The target is the bacterial chemotaxis protein CheW.

Target sequence: MASGSTVATKGAAIGVSPLAVDLQDKARESASSLLQLVSFSLDEEVFGIEILHVQEIIRMVGVTYVPNAPPFVKGVINLRGRIIPVIALRERLGFPPTEPTKHTRILVVELSSRVIGFVVDAVSEVLRVPTETIEDAPTMASTVDAAYIVGVVKLPDKLMILLDLERLVAHE

Starting binder sequence: NIDEEFDRLRDLLLRLKASYARFEQRYKAAVGAGDEEDAEFFSRRMDRLINRMLNTLNDMIKLLKQ

Structure prediction before any mutation:
Amino acid sequence: MASGSTVATKGAAIGVSPLAVDLQDKARESASSLLQLVSFSLDEEVFGIEILHVQEIIRMVGVTYVPNAPPFVKGVINLRGRIIPVIALRERLGFPPTEPTKHTRILVVELSSRVIGFVVDAVSEVLRVPTETIEDAPTMASTVDAAYIVGVVKLPDKLMILLDLERLVAHE
Amino acid sequence: NIDEEFDRLRDLLLRLKASYARFEQRYKAAVGAGDEEDAEFFSRRMDRLINRMLNTLNDMIKLLKQ
């Protein structure tokens, strides 16, 4: 048995017999087959975005209104000298507006070299999901337009909707 | 204090993301050149950076909950 790999510390070689596995290829394939997400909520619905987009997560702060902005643009914030637009994600996705709570967060995200804040009801956790568990968006997603959905992931007792943030901020 | 710890976590996250982007560029170049040894090296570095980013974000989320 070819078992000289540092990866096989407990013989928990997941999913494939040791005889068929090049450990270098398996490690690379395993890394490329996992998606790392931060999850957050709007009402009772759970959403996710890739952690690579996230610059920081902050508590709700005062937002400076910008005249003539699209309705879903809440305004701007000054983040350490940088003016960042803030999007009310609830309104962008068709949820009723609501008042901020102590759980309200701004997800500060980098998209195509822009930095944008998204207001969410709460941030829950960071998790890894296998890419093969991501399913196509349901055709009957009534609240969120399928054009903004990358896919869905079944979690214990809930469904997480993966959002395409680039499409959410595109003006077309 | 909490504000200082949050600032350190944010700064760390940004540095990790910058390092990840640099290794990702090198990984893509190694794959395009057929350099399997370099591609593996950069891939392992990217994996370690991802794990650190996950831990850093989790710590930020916990800190914000107080």
């Amino acid at each position: 048995m070819a078992s000289g790999s540092t990866v096989a510390t407990k013989g928990a070689a997941i999913g494939v017999s040791p005889l068929a596995v090049d450990l270098q290829d398996k490690a690379r394939e395993s890394a490329s087959s996992l998606l790392q997400l931060v999850s957050f909520s709007l009402d009772e619905e759970v959403f996710g975005i890739e952690i690579l987009h996230v610059q920081e997560i902050i508590r709700m702060v005062g937002v400076t209104y910008v005249p003539n902005a699209p309705p879903f643009v809440k305004g701007v914030i000054n983040l350490r000298g940088r003016i960042i637009p803030v999007i009310a994600l609830r309104e962008r996705l068709g949820f009723p507006p609501t008042e901020p709570t102590k759980h309200t967060r701004i997800l500060v995200v980098e998209l195509s070299s822009r930095v944008i804040g998204f207001v969410v009801d709460a941030v829950s956790e960071v998790l890894r999901v296998p890419t093969e568990t991501i399913e196509d968006a349901p055709t009957m997603a009534s609240t969120v337009d399928a054009a903004y959905i990358v896919g869905v992931v079944k979690l214990p007792d809930k469904l997480m909707i993966l959002l395409d943030l680039e499409r959410l901020v595109a003006h077309e | 204090n909490i504000d200082e710890e949050f600032d350190r976590l944010r700064d760390l996250l940004l540095r990790l993301k910058a390092s990840y982007a640099r290794f990702e560029q090198r990984y893509k170049a190694a794959v395009g050149a057929g350099d399997e040894e370099d591609a593996e090296f950069f891939s392992r570095r990217m994996d370690r950076l991802i794990n650190r980013m996950l831990n850093t974000l989790n710590d930020m989320i916990k800190l914000l909950k107080q």

Nothing here rests on measurement; every structure and every effect on binding is predicted.

The model suggests that D11R + L13F raises affinity for the target. Both changes lie in the binder's first helix. L13 only grazes the target's V54 and Q55, whereas the larger F13 ring rests against them, and position 11 makes no lasting contact before or after. The binder also shifts, giving its K17 a salt bridge to target E110 while its F6 leaves target I58. Better filling at position 13 is the likely benefit, though the changes are not separated. This mutant becomes the parent sequence.

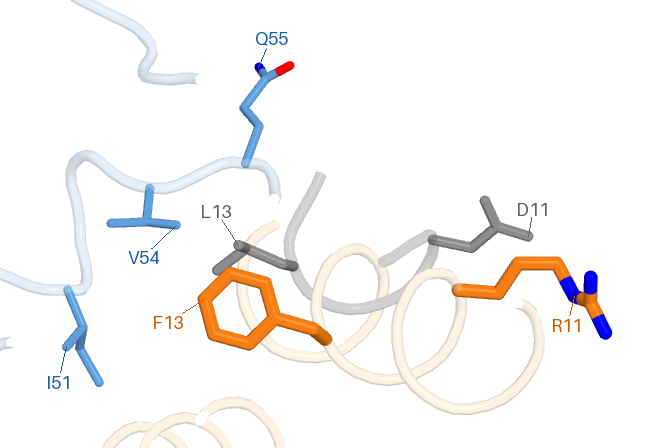
L13F and D11R with target I51, V54 and Q55, showing old side chains in gray, new ones in orange and target residues in blue. Each close-up shows one of several predicted models, with close polar atoms joined by dashes; the text goes by what most predictions agree on, which may be fewer bonds.

If L14I + N58R goes ahead, the parent sequence is expected to be by far the better binder. In the parent, L14 lies against target Q55, and N58, in the second helix, against target V126. The mutant has no reliable placement on the target, so there are no new contacts to explain the loss or to single out either change.

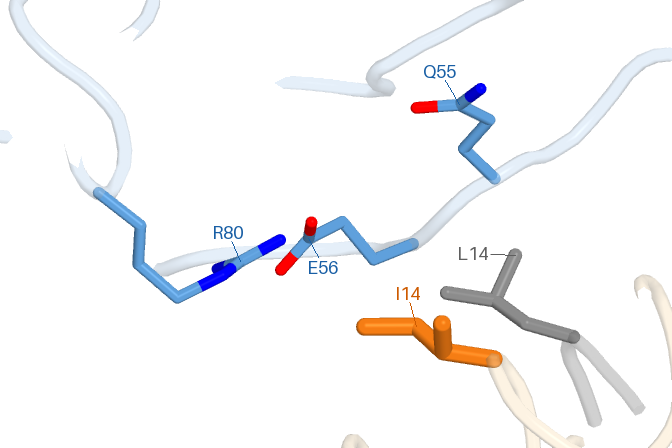
L14I near target Q55, E56 and R80.

For K17M + L54I, predicted binding deteriorates sharply relative to the parent sequence. Methionine at 17 touches target L52 but cannot keep the lysine's salt bridge to target E110. Isoleucine at 54 meets the same target residues as leucine, Q36, V126 and R128, and the binder shifts. Losing the lysine's charged tip is a plausible cause, but the branched isoleucine could also fit less well.

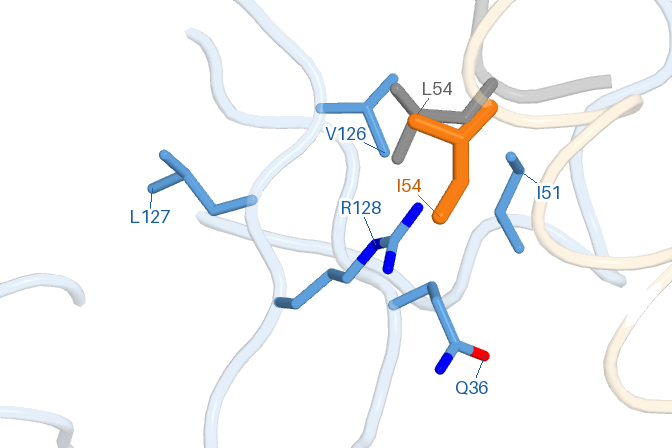
L54I with target Q36, I51, V126, L127 and R128.

The model suggests that G32A + L54M strengthens binding. The longer, flexible methionine keeps the leucine's contacts and, as the binder shifts, also reaches target I51 and L127. Position 32, in the first helix, stays clear of the target, although alanine generally stabilizes a helix better than glycine. Either effect could outweigh the hydrogen bond lost between binder K65 and the backbone of target S124. Both changes enter the parent sequence.

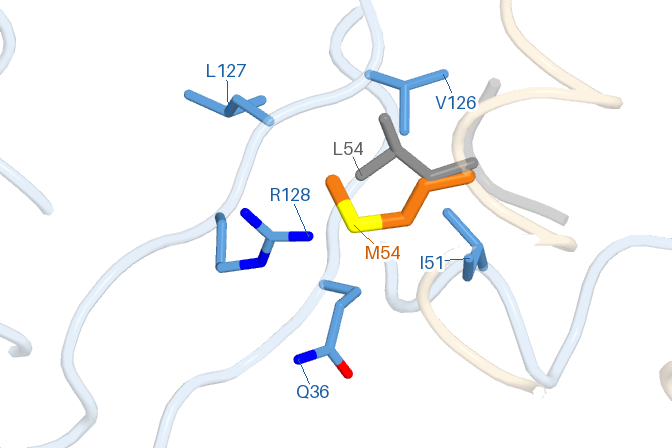
L54M with target Q36, I51, V126, L127 and R128.

With E24D + G34P, the parent sequence is expected to be roughly matched as a binder. Position 24 is off the interface with either acid. Proline in the loop between the binder's helices adds a contact with target A20, but this peripheral touch appears to be worth little, and the parent is kept.

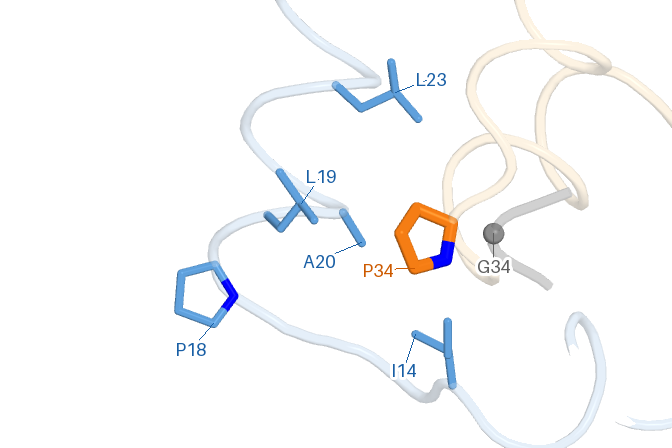
G34P near target P18, L19, A20 and L23.

For A39M + L63Y, predicted binding remains about the same. Both changes enlarge side chains on the second helix, yet M39 finds no steady partner and Y63 only skims target R59, as leucine does. Extra bulk seems to do little where it adds no contact.

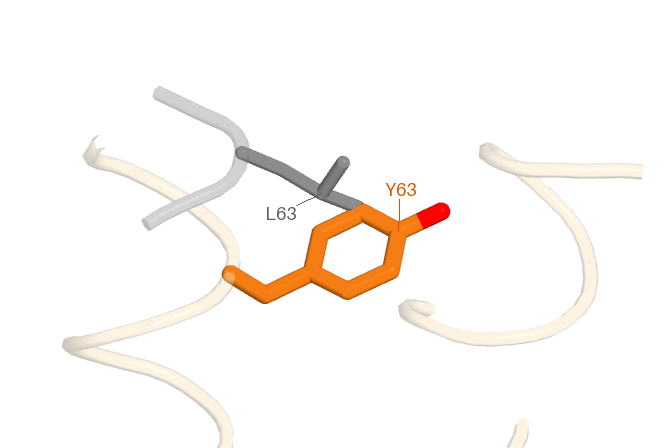
L63Y, with no target residue near enough to be drawn.

The model suggests that D47E + L63M leaves affinity about where it was. Binder position 47 remains out of contact, and methionine at 63 stays at the fringe of target R59. Binder K17 stops leaning against target L52, at no evident cost.

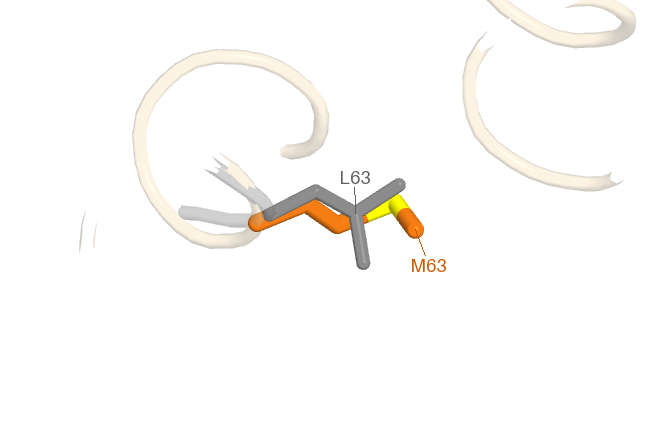
L63M, which has no target residue within drawing range.

If R10E + L63V goes ahead, the parent sequence is expected to bind far better than the mutant, for which no dependable complex emerges. Binder R10 lies against target E56 and R80. Reversing its charge might seem to suit R80, but it would also set an acid beside E56 and shorten the side chain. Since position 63 tolerates tyrosine and methionine, R10E is the likelier cause, though valine's poor helix propensity may contribute.

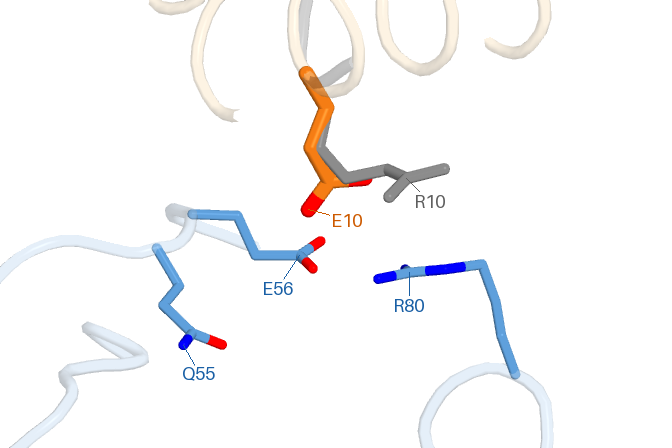
R10E, laid onto the earlier design's pose, with target Q55, E56 and R80.

For L14S + K17I + I61Y, predicted binding deteriorates greatly, and the mutant cannot be placed with confidence. In the parent sequence, L14 touches target Q55, I61 sits against target I57 and V123, and K17 bonds to target E110 and the backbone of L52 and V54. Isoleucine cannot make the lysine's bonds, and tyrosine may be too large for position 61. This is another large loss involving K17, again alongside other changes.

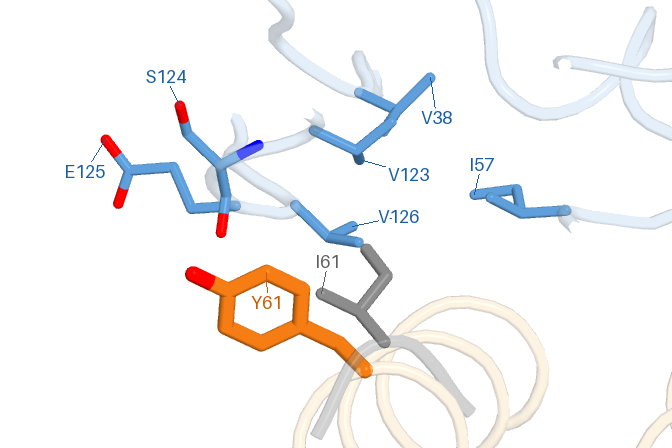
I61Y, laid onto the earlier design's pose, with target V38, I57, V123 and V126.

The model suggests that F6H + I50L + K65D increases affinity. F6 only brushes target E56 and I57, while histidine forms a hydrogen bond to the I57 backbone. At the end of the second helix, aspartate replaces a loosely placed lysine and forms a salt bridge with target R105. L50 keeps target Q36 and L52 but gives up I51, which binder M53 picks up as the pose adjusts. Binder N58 also gains a hydrogen bond to the backbone of target V126. The new polar contacts offer a reasonable explanation, but no single change can be credited. All three are carried into the parent sequence.

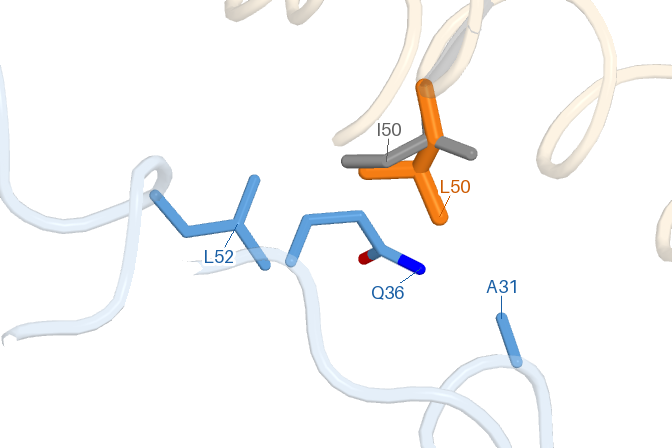
I50L with target A31, Q36 and L52, the old binder laid onto the new pose.

With Y20H + E36K, the mutant is expected to bind about as well as the parent sequence. The smaller histidine ring still covers target L52, and binder position 36 has no stable contact with either charge. A shift brings binder F13 against target I51 without a clear benefit.

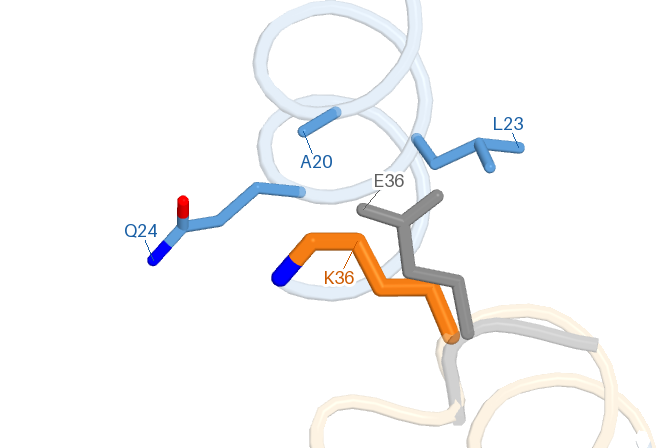
E36K near target A20, L23 and Q24, the old binder laid onto the new pose.

For R10L + L57I + L64Y, predicted binding deteriorates. L10 keeps target E56 but loses R80, and isoleucine at binder position 57 keeps target I51 and V126 but loses V54 and I57. Y64 stays beside target R59 and R105, yet lacks the leucine's contacts with target I57 and I58 and its backbone hydrogen bonds to the two arginines. A new salt bridge from binder D3 to target R59 apparently fails to make up for these losses.

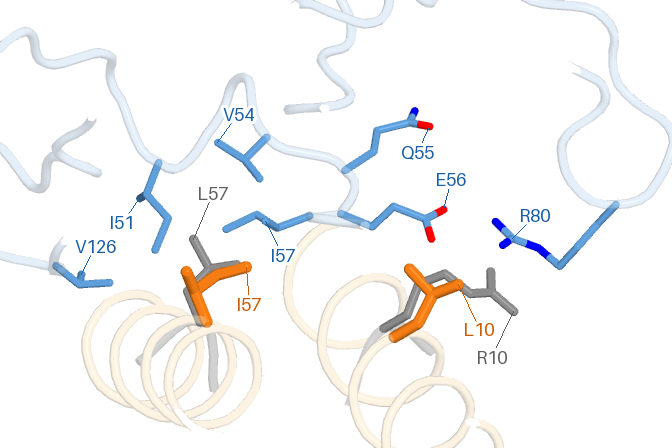
L57I and R10L with target I51, V54, E56, I57, R80 and V126.

The model suggests that E40I + N51W leaves affinity essentially unchanged. Binder I40 gains hydrophobic contact with target L23 and A27, while W51 lies against target R128 in place of the asparagine's hydrogen bond. The binder shifts, and its L50 and M53 lose target L52 and I51, respectively. Gains and losses may simply cancel.

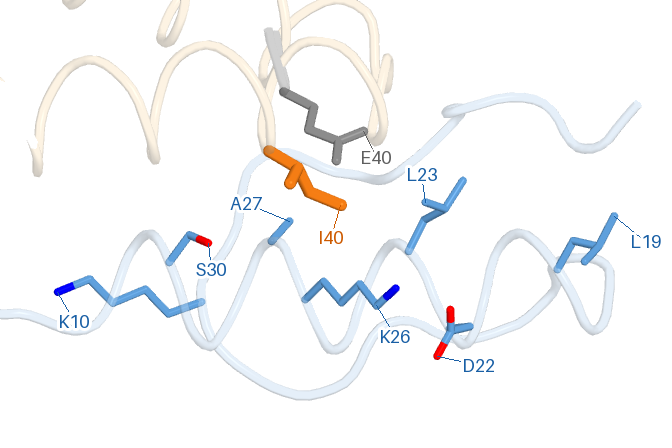
E40I near target L19, L23, K26 and A27.

If N58A + D65N goes ahead, the parent sequence is predicted to be roughly equaled. Alanine still touches target V126 but cannot bond to its backbone. N65 trades the salt bridge for hydrogen bonds to target R105 and the V123 backbone. A neutral polar group thus seems able to serve at 65, and the hydrogen bond from 58 looks dispensable.

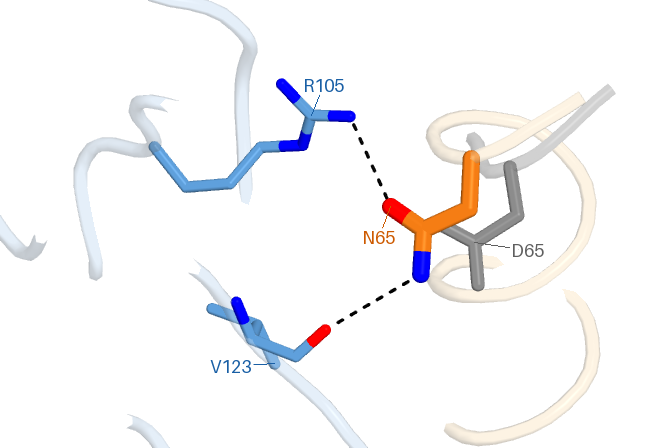
D65N with target R105 and V123.

For L14A + Y20R + R44K, predicted binding holds at about the parent's level. A14 no longer reaches target Q55, R20 lies against target L52 as tyrosine does, and position 44 stays off the interface. The leucine's contact therefore seems unnecessary, which turns suspicion in the earlier position 14 mutants toward their accompanying changes, without clearing isoleucine or serine.

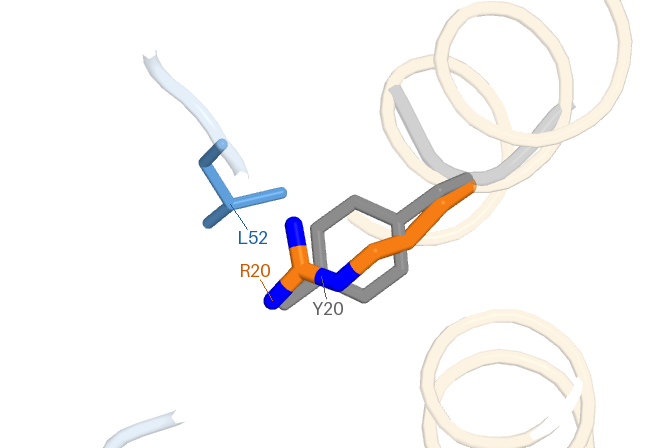
Y20R with target L52, the old binder laid onto the new pose.

The model suggests that Y20M + E40D + N58Y has little effect on affinity. M20 only grazes target L52, Y58 loses the backbone hydrogen bond and most of the contact with target V126, and position 40 has no partner with either acid. Positions 20 and 58 appear forgiving here, so bulk alone is unlikely to explain the result with N58R.

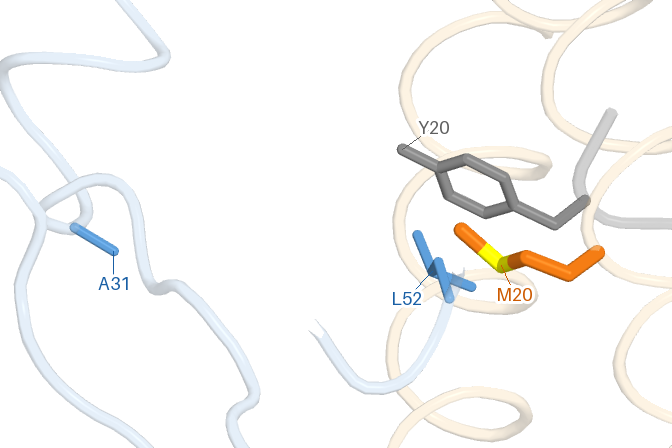
Y20M near target A31 and L52.

With L50E + N51D, binding is expected to match that of the parent sequence. E50 keeps target Q36, loses L52 and forms a salt bridge with target R28, as binder D47 now does too. D51 turns the hydrogen bond with target R128 into a salt bridge. The acids suit these arginines, but the cost of taking charges out of water and losing hydrophobic contact may offset the gain.

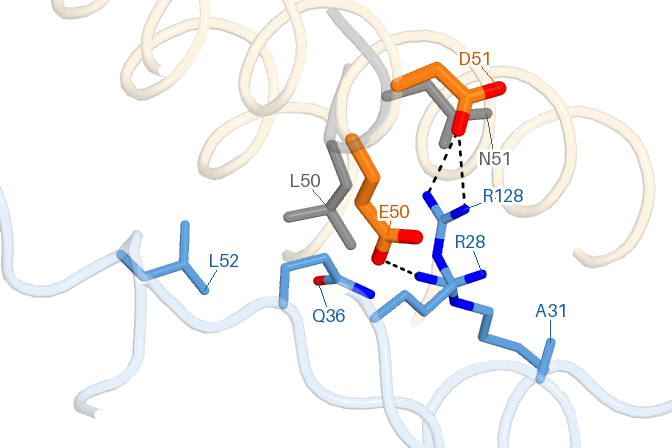
L50E and N51D with target R28, Q36, L52 and R128.

For A39E + R44E, predicted binding persists essentially unchanged. Neither second-helix position holds a contact with the target before or after, so the added negative charge appears to matter little there.

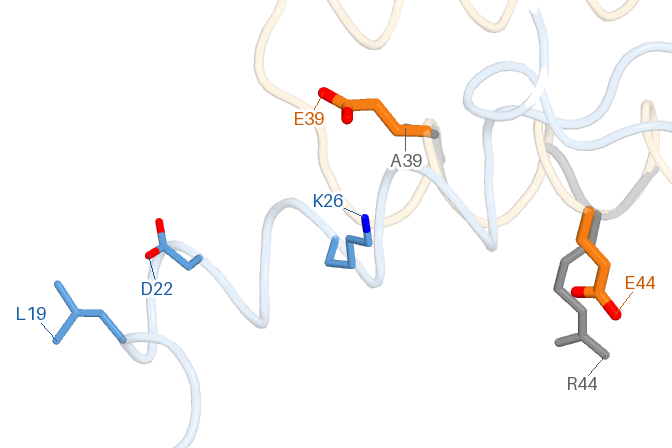
A39E and R44E near target L19, D22 and K26.

The model suggests that E40K + L57I keeps affinity near that of the parent sequence. K40 has no steady partner. Isoleucine at binder position 57 again loses target V54 and I57, while a shift brings binder F13 and M54 against target I51, perhaps compensating. This tolerance implies that the loss with R10L + L57I + L64Y owes more to position 10, position 64 or the combination than to L57I alone.

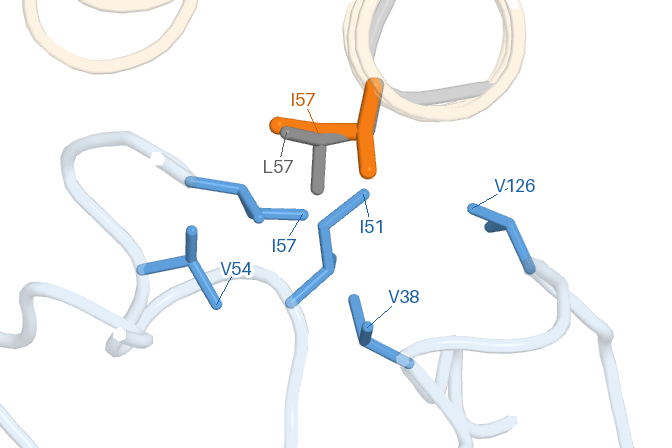
L57I with target V38, I51, V54, I57 and V126.

The best design overall carries F6H + D11R + L13F + G32A + I50L + L54M + K65D. It is predicted to bind far better than the starting binder, with a confidently modelled interface.

Final binder sequence: NIDEEHDRLRRLFLRLKASYARFEQRYKAAVAAGDEEDAEFFSRRMDRLLNRMMNTLNDMIKLLDQ

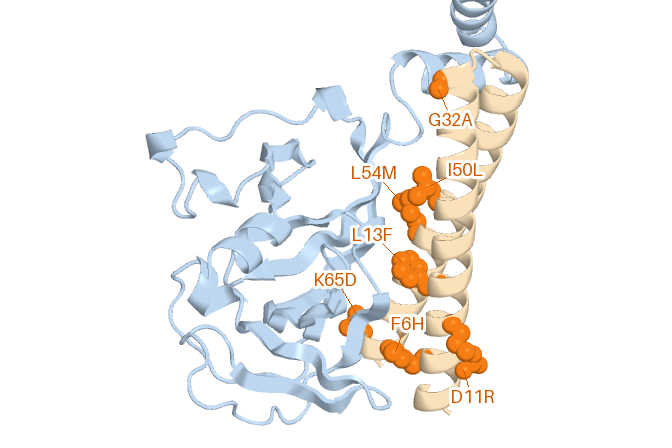
The whole final complex, with the target in pale blue, the binder in pale orange and side chains that differ from the start as orange spheres.

The predictions favor a binder that covers the target's I51, L52, V54, I57, V123 and V126 with hydrophobic side chains. On the second helix, that means a long, flexible methionine at 54 and aliphatic residues at 57, 61 and 64, supported by M53 and M60. On the first, it means an aromatic ring at 13 against target V54 and Q55. Around this core they favor polar partners: lysine at 17 for the backbone of target L52 and V54, arginine at 10 beside target E56 and R80, histidine at 6 for the target's I57 backbone, and aspartate or asparagine at 65 for target R105. These preferences are inferred from changes made in groups.

The predictions argue against hydrophobic replacements for K17, glutamate or leucine at 10 and tyrosine at 61 or 64, and less clearly against arginine at 58 and isoleucine at 54. Binder positions 14, 20, 50, 51, 58 and 63 each accept some quite different side chains. Extra contacts with the target's A20 to R28 stretch, and charge changes away from the interface, bring no clear predicted gain on their own.